# Reshaping a nanobody's interface with a bacterial protein

The target is a bacterial dienelactone hydrolase domain-containing protein.

Target sequence: MPPGVTFHTSSTFDLRPFPRAELVYAGFSLGVLPAQKLAQARAGAQGARLFYSCVPVSEFGSAWPDGVPMQVHGMDADPIFAGEGDLDAARALVESTTTAELFLYPGDPHYFADSSLPSYDAAAAALLRHRTLAFLAIHPG

Starting nanobody, numbered sequentially along its chain: DVQLQESGGGLVQAGGSLRLSCAASGSILNMERMGWWRQAPGKEREFVARILGSGNLQLADSVKGRFTISIDSAENTLALQMNRLKPEDTAVYYCFALRGDTYWGQGTQVTVSS

The two are predicted to dock like this:
Amino acid sequence: MPPGVTFHTSSTFDLRPFPRAELVYAGFSLGVLPAQKLAQARAGAQGARLFYSCVPVSEFGSAWPDGVPMQVHGMDADPIFAGEGDLDAARALVESTTTAELFLYPGDPHYFADSSLPSYDAAAAALLRHRTLAFLAIHPG
Amino acid sequence: DVQLQESGGGLVQAGGSLRLSCAASGSILNMERMGWWRQAPGKEREFVARILGSGNLQLADSVKGRFTISIDSAENTLALQMNRLKPEDTAVYYCFALRGDTYWGQGTQVTVSS
């Protein structure tokens, strides 16, 4: 398991022991809330990776912390991600934060990377996985 | 599967108020998000308001300050309080819920006369 990787739908609430210097927070859909909160407020945050959702930075502070890299991933035609404010929040974050990236995937399913669901898009999920590995290889954690 | 049923639509004069309700067949507290979209004649469906399971709110700019979205856990319903209604608010209002998939109600007509 790569050090400094934390998955937030379950792991933030489970409080699994990870080295503090290697904290990369991940959140899936509703799980982006605790991931963003921790990445914005907790000392030693090493990054954040948000899937299918994003809320405005103002929910947890005035700005995204300097030097904390992060990624948002979502489908460009997902009515939930694209039509309910989440994409706007992600674009605002990227515009104000040089270490933030937004990756849009063509399609409309919400849970496109969950292979247990009918919404699974294997091509998009493979690209998302590639980008995850590249993120972890580049950023110190 | 989640089944949703809207109620509370009707005809109201400009400046008036309406309260829409959305009853859900499953526990409303288990939804990742719920909300309202609307569709006016000849227009695409547009976002109105949503509430996340955490309580986080988002409203469209066109309704901020006039509409309020809330959950009534005792009645297992989602509500949309619509105040200071304008003719531009005339539309079919649809409730939606996200729980593994997106579920939509059949819609309730709101008509605002000038």

Every structure and effect on binding described here comes from computation, not from laboratory measurement.

## The CDR loops and the target's acidic patch

The first design makes L52F/F96N in the nanobody. L52 in CDR2 rests on target L33, and F96 in CDR3 lies against target E84. Predicted affinity decreases sharply. No reliable binding pose emerges, so contacts cannot show which mutation is responsible.

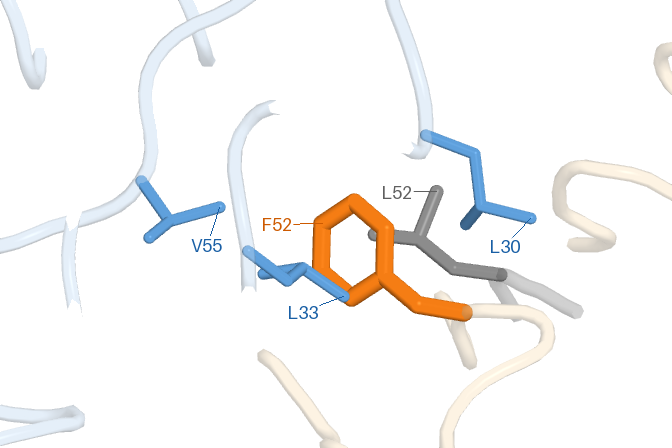
L52F beside target L30, L33 and V55, with the old side chain in gray, the new one in orange and the target residues in blue. Dashes in these pictures mark polar contacts in a single prediction; the text counts only contacts that most of the models share.

R33S/G53N/G100P alters all three loops. R33 in CDR1 forms salt bridges with target E84 and D86, hydrogen-bonds to target S53 and leans on target I80, while G53 and G100 graze target L30 and Y111, respectively. The modelled interface deteriorates severely, leaving no dependable pose. Losing the positive charge is a likely cause, though replacing glycines may also strain the loops.

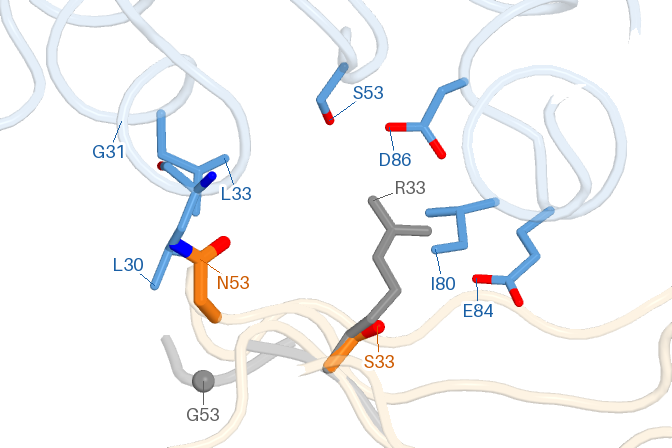
G53N and R33S overlaid on the parent's pose, near target L30, S53, I80, E84 and D86.

Next comes R50S/L52E/S54Y/F96L. R50 and F96 both contact target E84, L52 meets target L33, and S54 skims target L30 and L33. The design underperforms in silico, and its placement is uncertain. Removing an arginine and adding a glutamate may suit this acidic surface poorly.

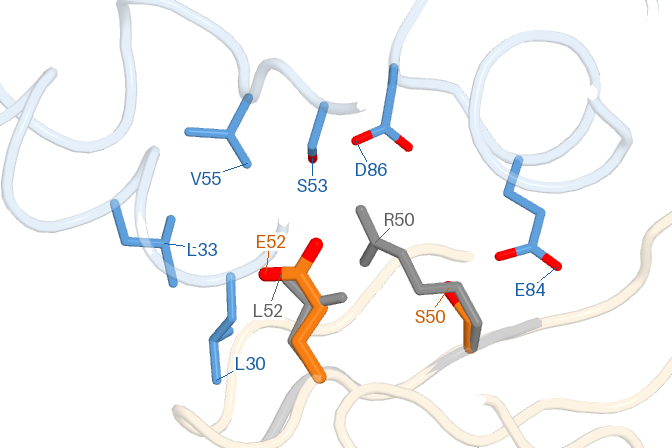
L52E and R50S overlaid on the parent's pose, near target L30, L33, E84 and D86.

In L52M/G53P/L98N/D101T, the best-connected residue replaced is L98, nestled among target I80, H110 and Y111. L52 touches target L33, while G53 and D101 just reach target L30 and Y111, respectively. The combination is predicted to be highly damaging and yields no trustworthy pose. Polar asparagine may be a poor substitute for leucine here, but its effect is not isolated.

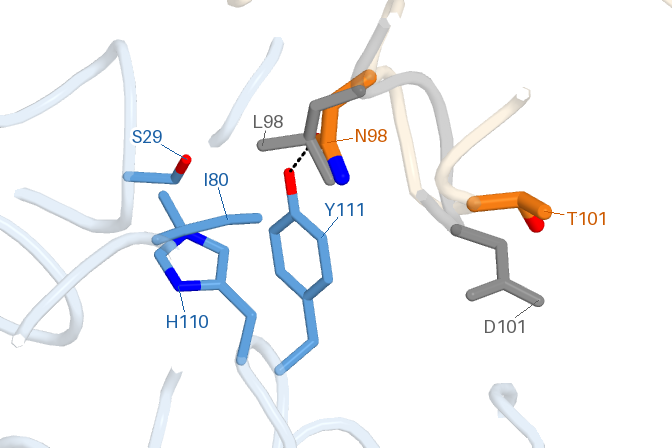
L98N and D101T with target S29, I80, H110 and Y111.

L98M/G100V replaces the same leucine, along with the glycine at the edge of target Y111. Predicted affinity decreases. Methionine keeps position 98 hydrophobic, and without a settled pose the loss remains unexplained.

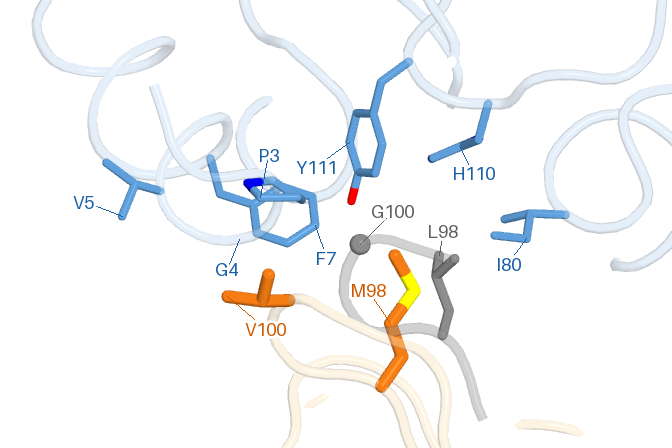
L98M and G100V with target residues including I80, H110 and Y111.

E32I/R33N/L52I changes E32, which hydrogen-bonds to target S29 and Y111, together with R33, the partner of target E84 and D86, and L52 on target L33. This design underperforms badly in silico and cannot be placed reliably. The loss of CDR1's polar network probably contributes, since isoleucine's side chain cannot hydrogen-bond and asparagine carries no charge.

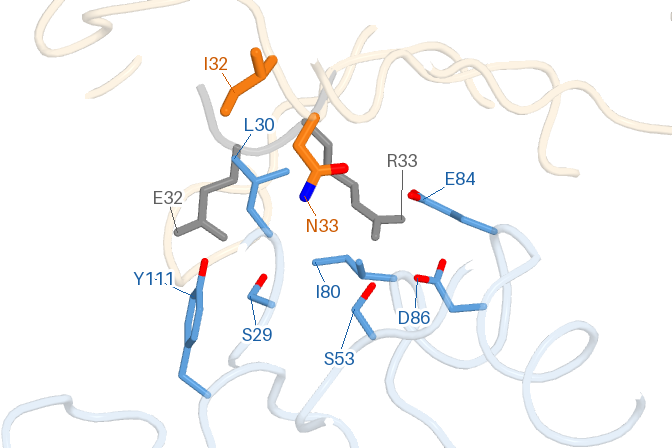
R33N and E32I overlaid on the parent's pose, near target S29, S53, E84, D86 and Y111.

## The CDR2 flank and the CDR1 charges

With the starting nanobody still the parent, N56V/Q58N replaces an asparagine hydrogen-bonded to target E59 and a glutamine that brushes target E84. The modelled interface improves greatly, and this design becomes the parent. V56 sits against target L33 and E59, while N58 hydrogen-bonds to the backbone of target E84. Added nonpolar packing and a shorter, better-placed amide plausibly outweigh the lost bond, though neither can be credited alone.

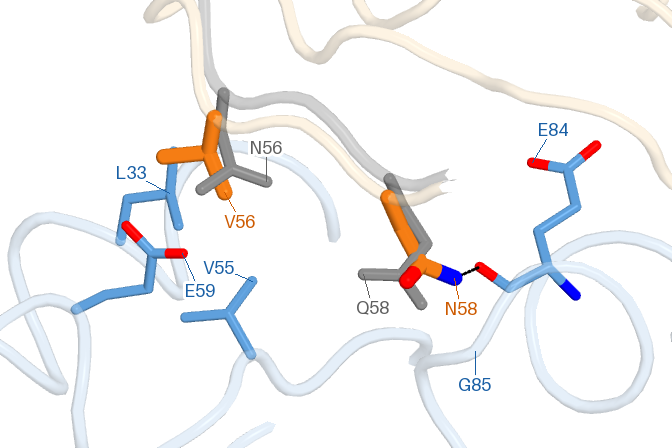
N56V and Q58N with target L33, V55, E59, E84 and G85.

E32Q/R33K/V56N makes conservative swaps at E32, bonded to target S29 and Y111, and R33, paired with target E84 and D86. It also takes the valine off target L33 and E59. Predicted affinity decreases steeply, and no clear pose remains. Lysine may be unable to span arginine's several partners, although the other mutations could matter as much.

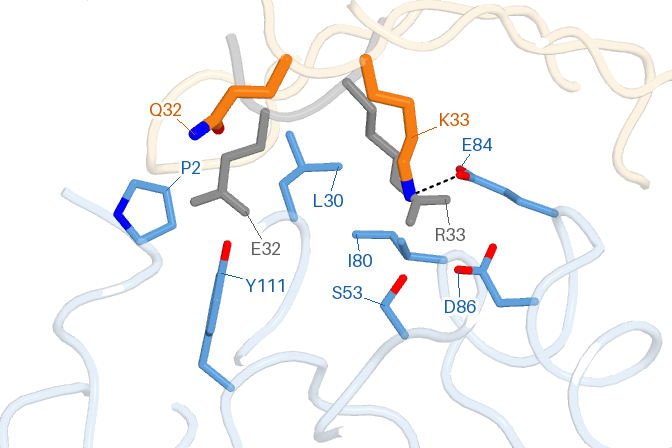
R33K and E32Q with target residues including S53, I80, E84, D86 and Y111.

R33K/G53S/G100P keeps V56 but replaces the salt-bridging arginine and the glycines bordering target L30 and Y111. These mutations are predicted to be strongly damaging. The binding geometry is again unresolved, which fits a need for R33 but could also reflect stiffer loops.

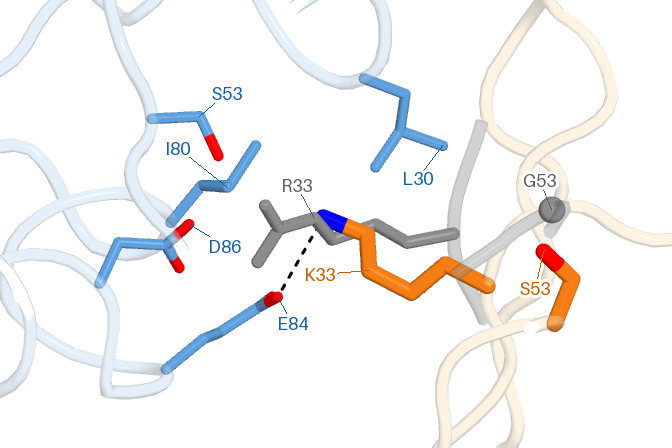
R33K and G53S with target L30, S53, I80, E84 and D86.

## Around target L30, L33 and V55

L52F/D101E/T102S revisits the leucine on target L33. D101 has no consistent partner, and T102 only grazes target I80. The design outperforms the parent in silico, and all three mutations carry forward. F52 covers target L30, L33 and V55, while E101 and S102 add no contacts. Elsewhere, F96 gains packing against target I80 and R50 loses a salt bridge to target D86.

The larger ring probably fills the hydrophobic patch better. That casts suspicion on F96N in the first design, although the parent there is different.

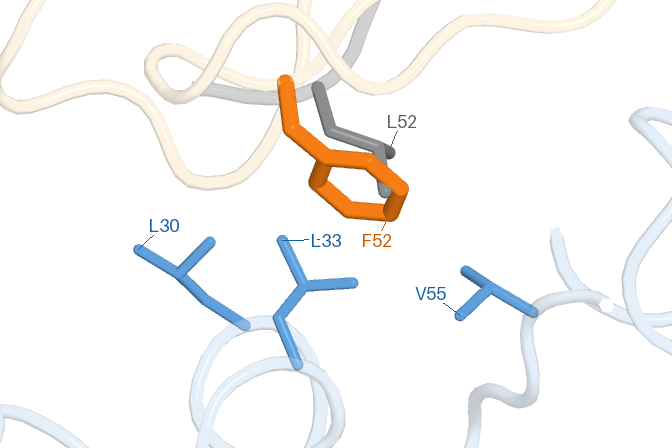
L52F with target L30, L33 and V55.

E32V/R50K/N58Y replaces three polar residues. E32 bonds to target S29 and Y111, R50 lies along target E84, and N58 bonds to that residue's backbone. The modelled interface deteriorates drastically, with no credible pose. Lost hydrogen bonds are a reasonable explanation, and tyrosine may be too bulky for position 58.

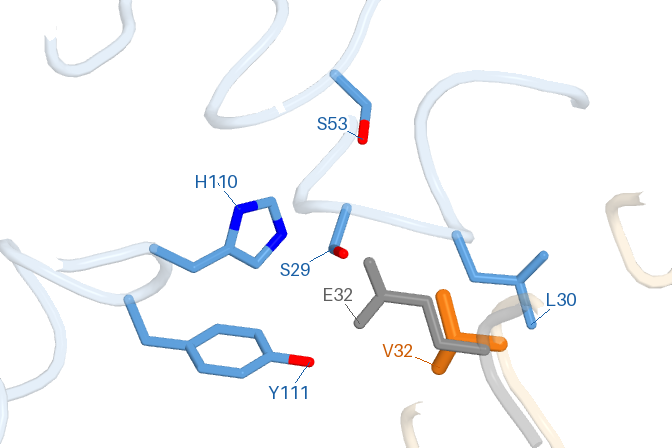
E32V overlaid on the parent's pose, near target S29, L30 and Y111.

In F52L/S54T/L98D/G100S, the ring on target L30, L33 and V55 reverts to leucine, and the leucine on target I80 and Y111 becomes an acid. S54 and G100 lightly touch target L33 and Y111, respectively. Predicted affinity decreases. T54 gains packing against target L33, but L52 misses target V55, D98 only skims target Y111, and S100 has no lasting contact. R50 gains salt bridges to target E84 and D86, while CDR1 loses bonds to target S53, D86 and Y111. Weaker hydrophobic packing may be unsettling the polar network.

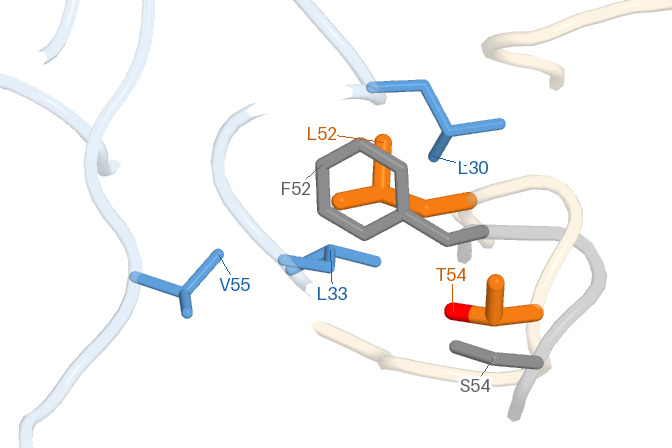
F52L and S54T with target L30, L33 and V55.

## CDR2 and the rim of the interface

N30S/V56I/N58Q/S102P enlarges V56, now against target V55 and E59, and N58, bonded to the backbone of target E84. N30 has no regular partner, and S102 brushes target I80. The set is predicted to be damaging. I56 contacts target L33, E59 and F60, Q58 turns to target P56 and E59, and S30 and P102 make no persistent contact. R50 gains salt bridges and R33 a bond to target S29, but R33 leaves target I80 and framework W37 loses its bond to target E84. The new contacts apparently do not repay the hydrogen bonds lost at target E84.

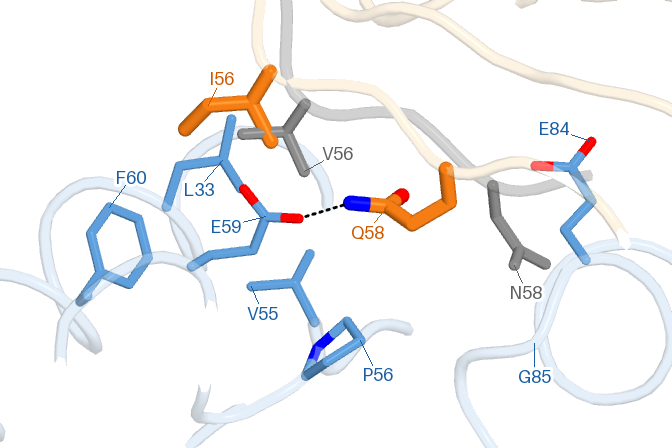
V56I and N58Q with target residues including L33, P56, E59, F60 and E84.

R50P/F52L/N58Q/F96I changes two partners of target E84, R50 and N58, plus F52 on the hydrophobic patch and F96 on target I80. The design underperforms by a wide margin in silico. The nanobody adopts a different pose: Q58 meets target T6, P50 and I96 graze target L30 and L33, respectively, and L52 disengages. Removing several supports at once probably undermines the original arrangement.

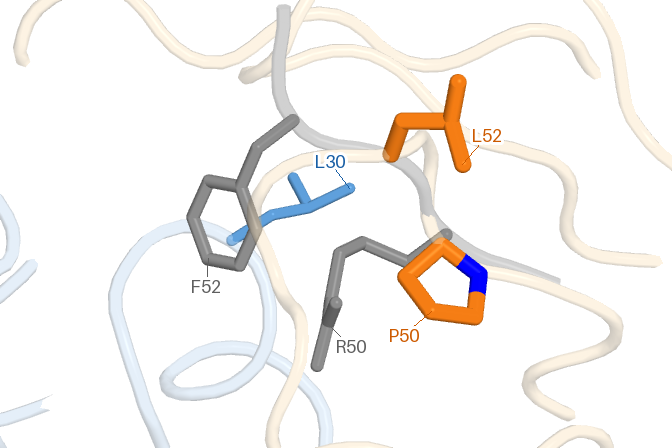
F52L and R50P near target L30, with the parent overlaid on the new pose.

M31A/S54N/G55S/G100L alters peripheral residues. M31, S54 and G100 make glancing contact with target L30, L33 and Y111, respectively, and G55 has no stable partner. Predicted affinity increases, and all four mutations are kept. Of the new residues, only L100 brushes the target, at Y111. Elsewhere, E32 gains a hydrogen bond to the backbone of target L30, R50 regains its salt bridge to target D86, and F52 reaches target S29. The benefit may therefore be indirect, through loop shape.

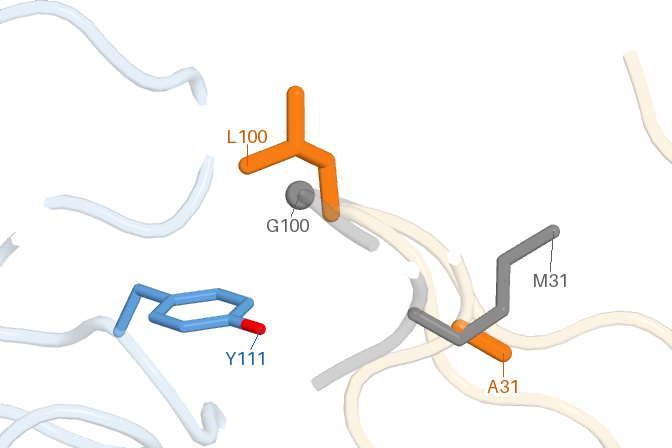
G100L and M31A, with target Y111.

## The whole interface

This last design is the best overall, far outperforming the starting nanobody in silico. It carries M31A/L52F/S54N/G55S/N56V/Q58N/G100L/D101E/T102S.

Final sequence: DVQLQESGGGLVQAGGSLRLSCAASGSILNAERMGWWRQAPGKEREFVARIFGNSVLNLADSVKGRFTISIDSAENTLALQMNRLKPEDTAVYYCFALRLESYWGQGTQVTVSS

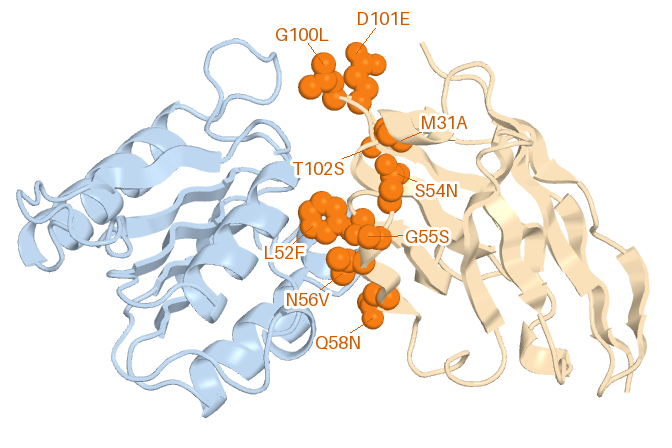
The final complex, with the target in pale blue, the nanobody in pale orange and side chains that differ from the start as orange spheres.

The predictions favor a binder that surrounds target E84 and D86. Arginines at 33 and 50 supply positive charge, W37 and a short amide at 58 supply hydrogen bonds, and F47 adds packing. Nearby, glutamate at 32 links to target S29, Y111 and the L30 backbone.

They also favor covering two hydrophobic patches: phenylalanine at 52 and valine at 56 over target L30, L33 and V55, and F96 and L98 around target I80 and Y111. Peripheral positions such as 31, 54, 55 and 101 appear more forgiving.

Because mutations always come in groups here, the warnings are tentative. Still, every design that changes E32, R33, R50, F96 or L98 underperforms in silico, as does every one that replaces G53 or introduces a proline. The predictions favor leaving those residues in place and avoiding new prolines in the loops.